A binder for this site has to cover aromatic and aliphatic side chains while also satisfying the glutamates, asparagines and backbone groups that lie among them. Burying the greasy parts is favorable, but any polar group stripped of water along the way needs a new partner. The target is a putative endonuclease from Bacteroidota, and the binder is a nanobody of 126 residues.

Target sequence: MKTLGTHNYYVYILTNKTKTVLYTGVNNDLKNRLYWHKNPEAVEKSFTSRYKCFYLIYFEHFGDIETAINREKQIKGWTRQKKENLIKEFNPDWKFLNEEIE

Starting nanobody: QVQLQESGGGLVQAGGSLRLSCAASGRTSRIISMGWYRQAPGKEREFVATITFGGYPEYADSVKGRFTISRDNAKNTVYLQMNSLKPEDTAVYYCAAKEPLRIVVPGLTVELLTYWGQGTQVTVSS

Modelled complex:
């Protein structure tokens, strides 16, 4: 069963507090766990740290890394408006999803 | 609380086609993907296809080129078009929907909950 405990890759869109900058990325569970345990608040050299893109507003889950990378490349190539259309369908209020953590 | 209802299964000759549907109801606003798994007698349930809320599909190697997954977000429904069916495709096909239980940022770690339908039988005769 491929529900949990397998490879988990995510393509995501982050924004800053004023919702003026968008960042598209891709991650996997294993890399995320190792990285975040070591550097949870010290991501100062990345684009997200520079532009304060700390707020998750959209994501997709994949079991396959090649599929996730291809999707990330596709979204990065979209116009701002096309990205906003996708976000609007999924998260019309642009809620910061990282505030939904329990 | 999400309920999934599959339809479209049945008996078909090898080389034939079927179209499965799965409608989601209940608290569907948190569903991030829907898809299909299948289980043949005496075998473990295996992945067939999923599609993200944004419409991007993912397929098992065994069905690529023959099966197409699609979605209608307004109806909370996914479809599996199955072409060039083989006897090996015989199985109970289960609809699945995933929602996040927990999201951790930065670094994006997501714990997912999967809802399952009751299944629909697909039988491909030679």
């Amino acid at each position: 069963m491929k529900t949990l405990g397998t490879h988990n890759y995510y393509v995501y869109i982050l924004t800053n507090k004023t919702k003026t900058v968008l960042y598209t990325g891709v991650n996997n569970d294993l890399k995320n766990r190792l990285y975040w345990h070591k550097n949870p608040e010290a991501v100062e050299k990345s684009f997200t740290s520079r532009y304060k893109c700390f707020y998750l507003i959209y994501f997709e889950h994949f079991g396959d890394i090649e599929t996730a990378i291809n999707r990330e490349k596709q979204i990065k190539g979209w116009t701002r408006q096309k990205k906003e259309n996708l976000i609007k369908e999924f998260n019309p209020d642009w809620k910061f999803l990282n505030e939904e953590i329990e | 609380q999400v309920q999934l209802q599959e339809s479209g299964g049945g008996l078909v000759q090898a080389g034939g086609s079927l179209r499965l549907s799965c409608a989601a109801s209940g608290r569907t606003s948190r569903i991030i993907s829907m898809g299909w798994y299948r289980q043949a007698p005496g075998k473990e349930r295996e992945f067939v296809a999923t599609i993200t809320f944004g419409g991007y599909p993912e397929y098992a190697d065994s069905v690529k080129g023959r099966f197409t997954i699609s979605r209608d977000n307004a109806k909370n429904t996914v479809y599996l078009q199955m072409n060039s069916l083989k006897p090996e495709d015989t199985a109970v096909y289960y609809c699945a929907a995933k929602e996040p239980l927990r999201i951790v940022v930065p670094g994006l770690t997501v714990e997912l909950l999967t809802y399952w339908g009751q299944g629909t039988q697909v039988t491909v005769s030679s």

Residues are numbered sequentially along each chain, without an antibody numbering scheme. Every structure is a prediction, and every effect comes from comparing computed interfaces, with nothing measured. Each mutant is built on the baseline, the best design so far, and judged against it.

The first mutant combines E58K in CDR2 with L108I in CDR3, and predicted binding is greatly reduced. In the baseline, the binder's Glu58 hydrogen-bonds to the backbone of target Gly63 and Asp64, while its Leu108 rests against target Tyr10, Tyr12 and Leu56. Lysine might seem a better neighbor for Asp64, but the mutant has no reliable modelled placement. Lysine cannot accept hydrogen bonds as glutamate does, and isoleucine branches closer to the backbone than leucine, so either could be responsible.

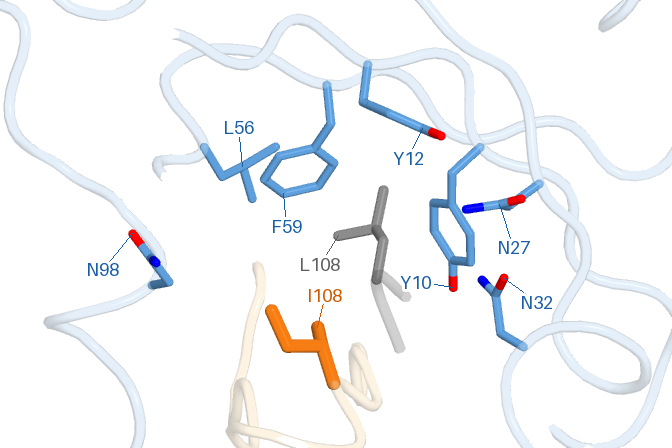
L108I laid onto the baseline pose, with the old side chain gray, the new one orange, and target residues including Tyr10, Tyr12 and Leu56 blue. Each close-up shows one of several predicted models, with close polar atoms joined by dashes; the text follows the consensus of the predictions, so the two can differ.

G54M with V110W also sharply reduces predicted binding. Gly54 in CDR2 just grazes the target's Tyr58, Glu60, Arg71 and Leu86. Val110 in CDR3 lies against target Tyr10 and Phe59, with its backbone hydrogen-bonded to that tyrosine. Both mutations add considerable bulk, so crowding is plausible, although no trustworthy complex emerges to show it.

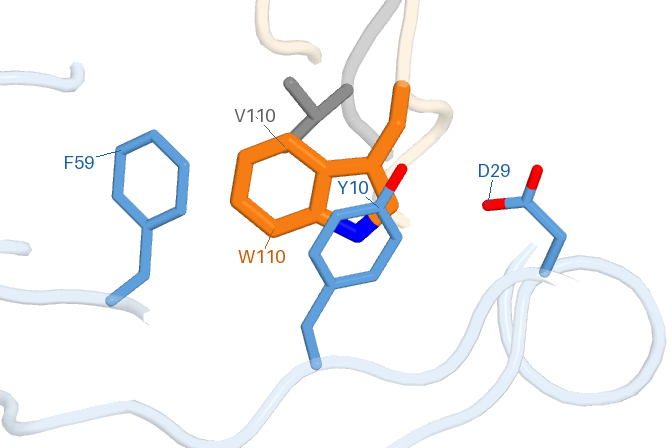
V110W laid onto the baseline pose beside target Tyr10, Asp29 and Phe59.

With K98F and V105I, both in CDR3, predicted binding is essentially unchanged. Ile105 touches the target's Leu56 and Asn98 just as valine does, and Phe98 gives up only a marginal contact with target His61. The extra carbon at position 105 finds no new partner, and neither mutation is kept.

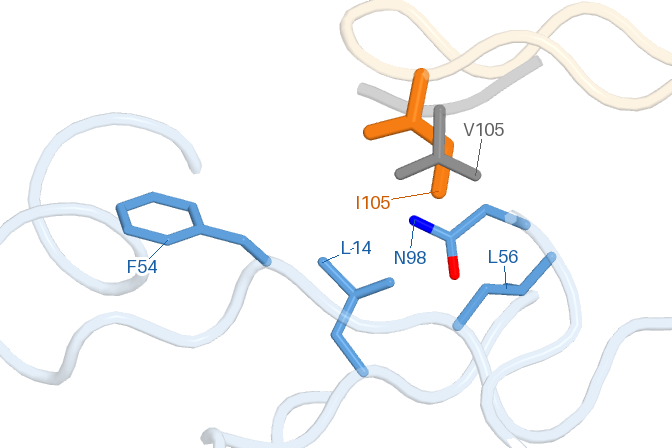
V105I among target Leu14, Phe54, Leu56 and Asn98.

Predicted binding falls steeply for the CDR2 pair Y56F and P57Y. The baseline's Tyr56 spreads over target Phe62, Thr67, Arg71 and Gln74, while its Pro57 only brushes Thr67. The mutant cannot be placed with confidence. The tyrosine hydroxyl may suit this partly polar patch, or the proline may hold the loop in shape.

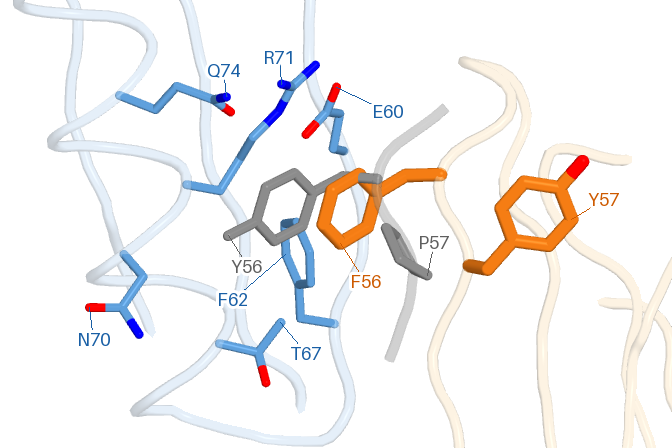
Y56F and P57Y near target Phe62, Thr67, Arg71 and Gln74.

Pairing G54Y with P106S reduces predicted binding. A large ring replaces the binder's glycine near target Tyr58, and CDR3 loses the proline that leans on target Trp36. Proline often sits well against aromatic rings, and serine offers less nonpolar surface, but the modelled pose is too uncertain to say which change matters.

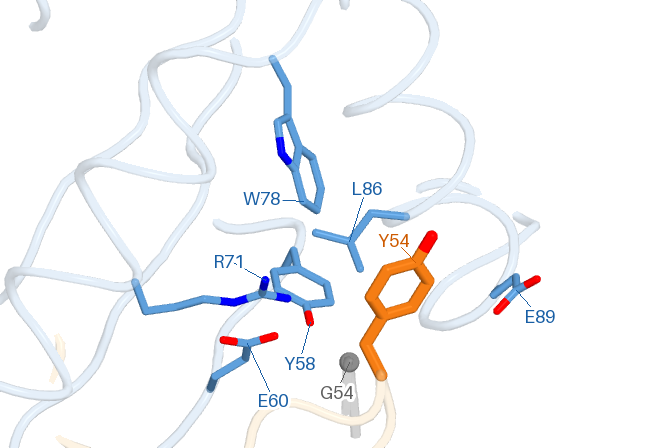
G54Y with target Tyr58, Glu60, Arg71, Trp78 and Leu86.

The triple mutant E58H, L112H and T114D likewise has reduced predicted binding. It replaces the glutamate that bonds to the target backbone, a CDR3 leucine that contacts target His61, and a threonine that hardly reaches target Thr3. No dependable new contacts can be read, though the first two positions appear to have more to lose.

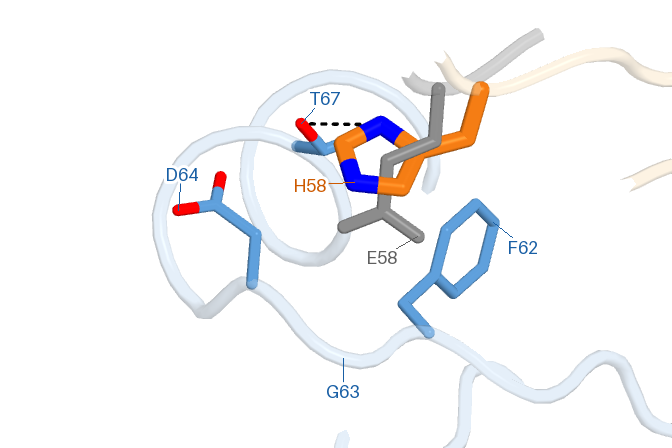
E58H beside target Phe62, Gly63, Asp64 and Thr67.

P106L together with V110I leaves predicted binding about the same. Leu106 makes only glancing contact with target Trp36, while Ile110 preserves the valine's interactions with target Tyr10 and Phe59. Nearby contacts reshuffle: the binder's Ile103 gains target Asn98, for example, and its Leu108 trades target Tyr10 for Asn27. The pair is tolerated, but the baseline stays.

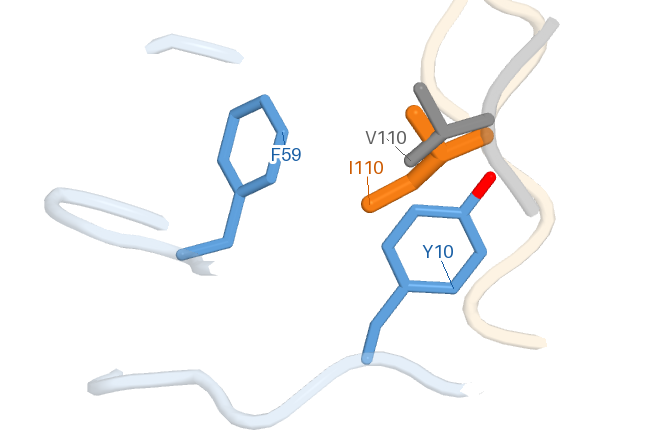
V110I against target Tyr10 and Phe59.

Y56T, E58V and P106E produce a large reduction in predicted binding, leaving no credible pose. The binder's Tyr56 and Glu58 normally share target Phe62 and Thr67, and shorter replacements would probably cover them poorly. Valine also lacks a polar side chain for hydrogen bonding, and Glu106 puts a charge where proline meets target Trp36.

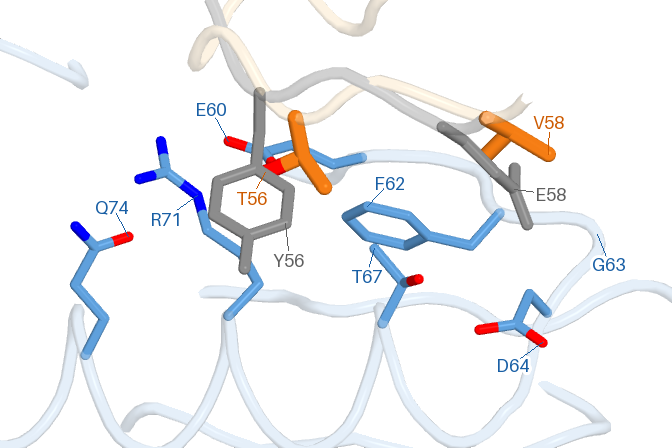
Y56T and E58V facing target Phe62, Gly63, Asp64, Thr67 and Arg71.

With G55R in CDR2 and L113Y in CDR3, predicted binding is improved. Neither original residue has a steady contact with the target. Arg55 now forms a salt bridge with target Glu89, Tyr113 remains without a partner, and the backbone of binder Leu108 gains a hydrogen bond to target Asn27. The charge pair is an attractive explanation, but an indirect effect of the tyrosine cannot be excluded. Both mutations enter the baseline.

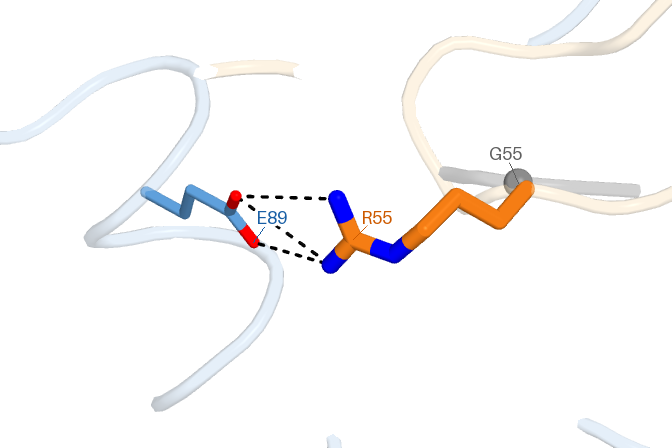
G55R and the target's Glu89.

On this baseline, R30Y with Y56A strongly reduces predicted binding. Arg30 in CDR1 has no consistent target contact, whereas alanine at position 56 removes the ring that covers target Phe62, Thr67, Arg71 and Gln74. The missing ring is the likelier cause, although the mutant yields no clear complex to inspect.

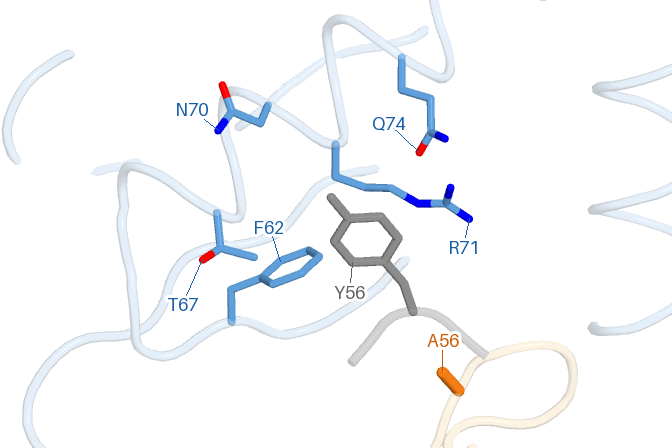
Y56A opposite target Phe62, Thr67, Arg71 and Gln74.

Predicted binding is also much reduced by G54H and I103Y. In the current baseline, the binder's Gly54 makes a backbone hydrogen bond to target Tyr58, and its Ile103 in CDR3 nestles against target Leu56 and Phe59. The mutant's placement is unresolved. A ring at either position may be too large for such a close approach.

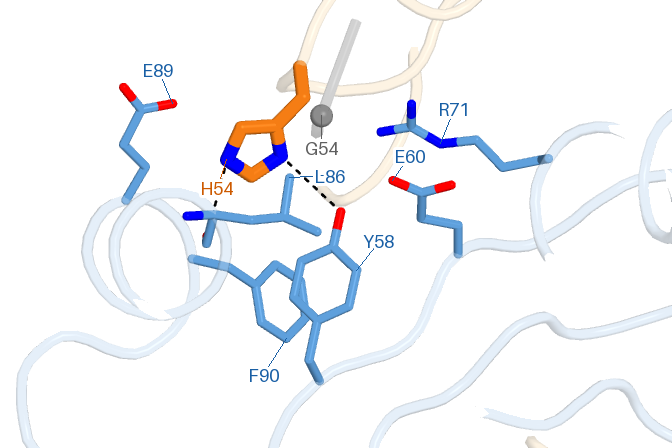
G54H surrounded by target Tyr58, Glu60, Arg71, Leu86 and Phe90.

F53L, G54L and P57E, all in CDR2, greatly reduce predicted binding as well. The binder loses the aromatic ring that lies on target Glu89 and Phe90, and the pose becomes unreliable. Glycine permits unusual backbone angles and proline restricts them, so replacing both could also distort the loop that bonds to target Tyr58.

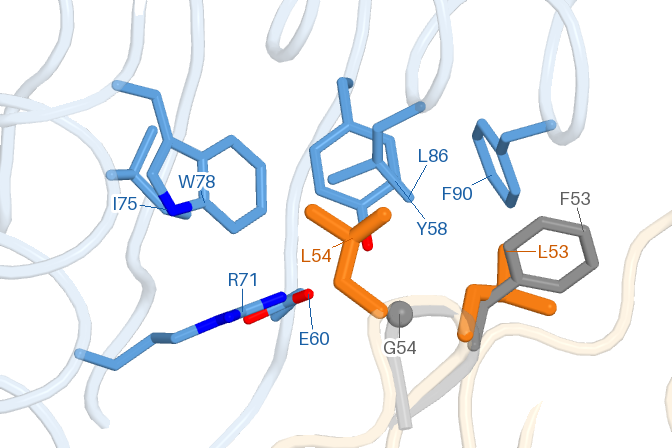
G54L and F53L laid onto the baseline pose near target Tyr58, Glu60, Leu86 and Phe90.

For G54Q, L101Y and T109R, predicted binding is reduced. Gln54 hydrogen-bonds to target Tyr58 and the backbone of Phe59, and lies against Glu60. In CDR3, position 101 still only skims target Ile101, and position 109 loses a faint contact with target Asp29. The whole nanobody shifts, however. Its Pro100 gains target Ile101, but its Tyr56 leaves target Gln74, its Glu58 leaves target Thr67, and its framework Asn73 loses a hydrogen bond to target Glu89. Making room for the glutamine may cost more elsewhere than its new bonds repay.

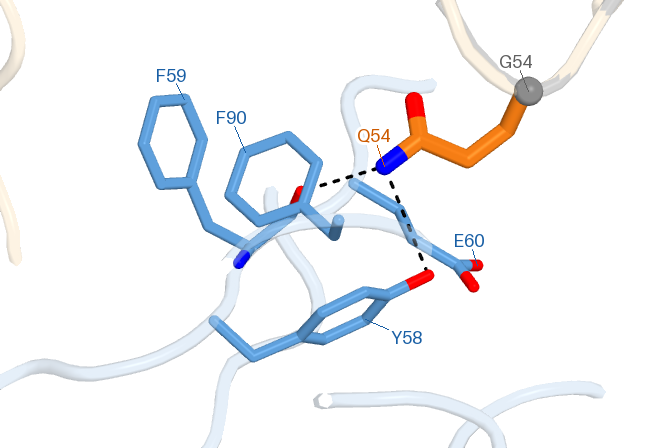
G54Q with target Tyr58, Phe59, Glu60 and Phe90, the baseline binder laid onto the new pose.

G54R plus G107A brings a severe drop in predicted binding. Both glycines engage through their backbones, Gly54 with target Tyr58 and Gly107 in CDR3 with target Asn27 and Asn32. Side chains could disturb either arrangement, and there is no convincing pose to consult. Every mutant that replaces Gly54 has fared worse, which casts suspicion on the arginine.

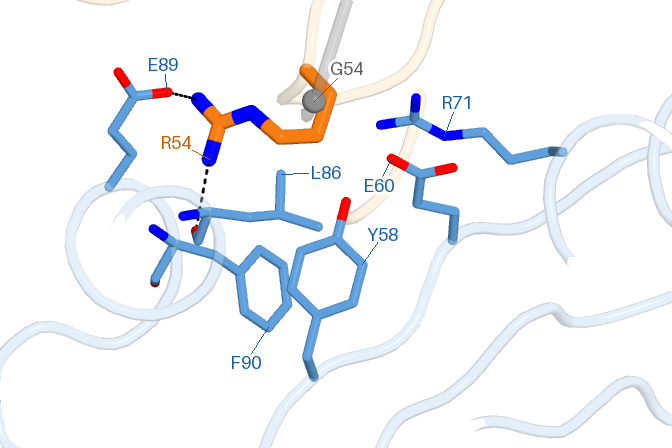
G54R amid target Tyr58, Glu60, Arg71 and Glu89.

S29A with V110I improves predicted binding. Position 29 in CDR1 has no steady target contact before or after. Ile110 retains the backbone hydrogen bond to target Tyr10 and the packing against Tyr10 and Phe59, and the binder's Leu112 now reaches Tyr10 too. A slightly larger aliphatic group may fill out this aromatic patch, yet V110I gives no gain alongside P106L on the earlier baseline, so the contacts explain the result only in part. Both mutations are carried forward.

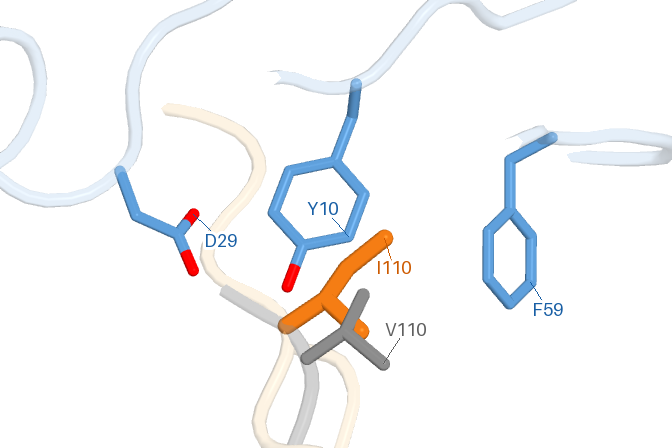
V110I with target Tyr10, Asp29 and Phe59.

Predicted binding is reduced when F53W is combined with T109S. Trp53 stays on target Glu89 and Phe90 and adds a hydrogen bond to the Glu89 backbone, while Ser109 lightly touches target Asp29 and Arg33. Meanwhile, the bond between binder Asn73 and target Glu89 disappears. The larger ring may be displacing an existing interaction as it makes its own.

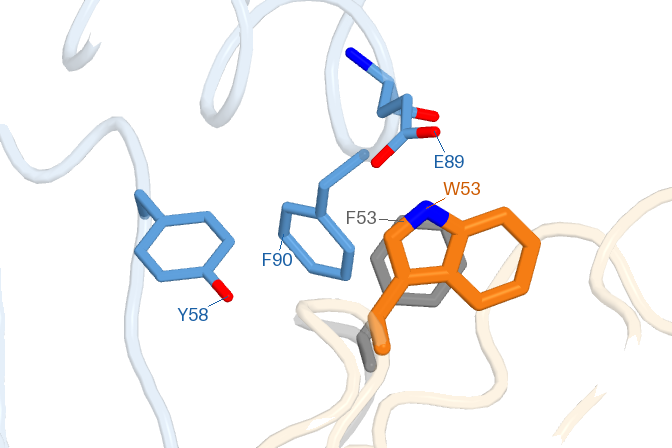
F53W next to target Tyr58, Glu89 and Phe90.

The CDR3 mutations E99Q, V105T and G107P give improved predicted binding. Thr105, similar in shape to valine, keeps its contact with target Asn98 and adds a hydrogen bond to it. Pro107 exchanges glycine's backbone bond to target Asn27 for packing against Asn32 and Trp36, and may stiffen the loop. Position 99 remains without a steady partner, while the binder's Arg30 settles against target Phe90 and Leu97. The contributions cannot be separated, and all three mutations are kept.

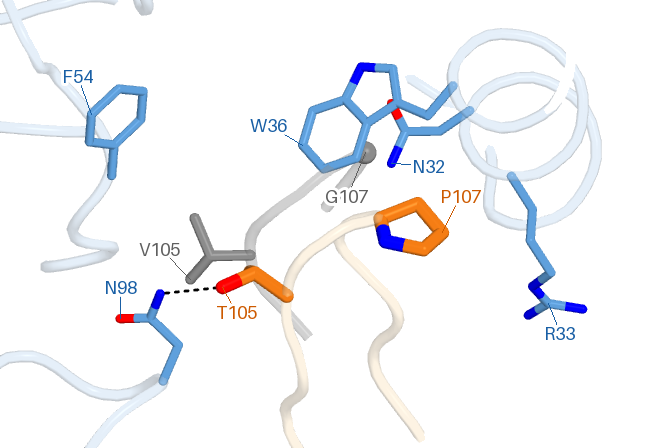
G107P and V105T with target Asn32, Trp36, Phe54 and Asn98.

This mutant is the best design overall, carrying S29A, G55R, E99Q, V105T, G107P, V110I and L113Y. Its predicted binding is greatly improved over the start, and its interface is modelled with moderate confidence.

Final nanobody: QVQLQESGGGLVQAGGSLRLSCAASGRTARIISMGWYRQAPGKEREFVATITFGRYPEYADSVKGRFTISRDNAKNTVYLQMNSLKPEDTAVYYCAAKQPLRIVTPPLTIELYTYWGQGTQVTVSS

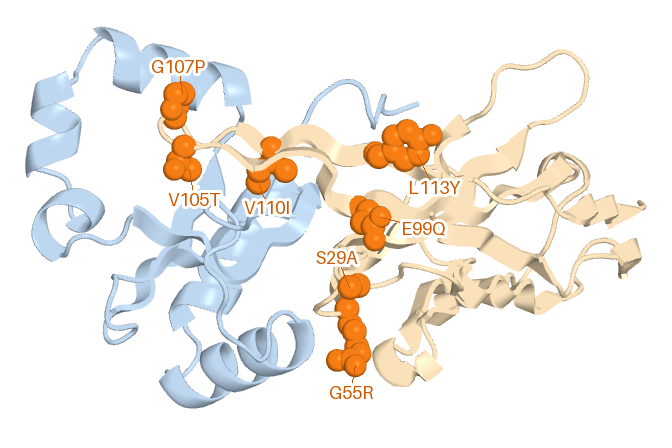
The whole final complex, with the target pale blue, the binder pale orange and the side chains that differ from the start as orange spheres.

The predictions favor a binder that covers the target's Tyr10, Tyr12, Leu56 and Phe59 with medium-sized aliphatic side chains, supplied here by Ile103, Leu108, Ile110 and Leu112 of CDR3. In CDR2 they favor phenylalanine at 53 against target Phe90, glycine at 54 beside target Tyr58, tyrosine at 56 across the patch around target Phe62, and glutamate at 58 bonding to the target backbone despite a nearby like charge. Around this core, the better designs offer arginine at 55 to target Glu89, threonine at 105 to target Asn98 and proline at 107 to target Trp36.

The predictions disfavor mutants that put a larger residue at binder position 54, replace Tyr56 or Glu58, or bring big aromatic rings to 103 or 110. Since mutations always come in groups here, each single-position preference is an inference. Overall, the computed gains come with added contacts that leave the core packing in place, and a new hydrogen bond is no guarantee of improvement when established contacts are lost elsewhere.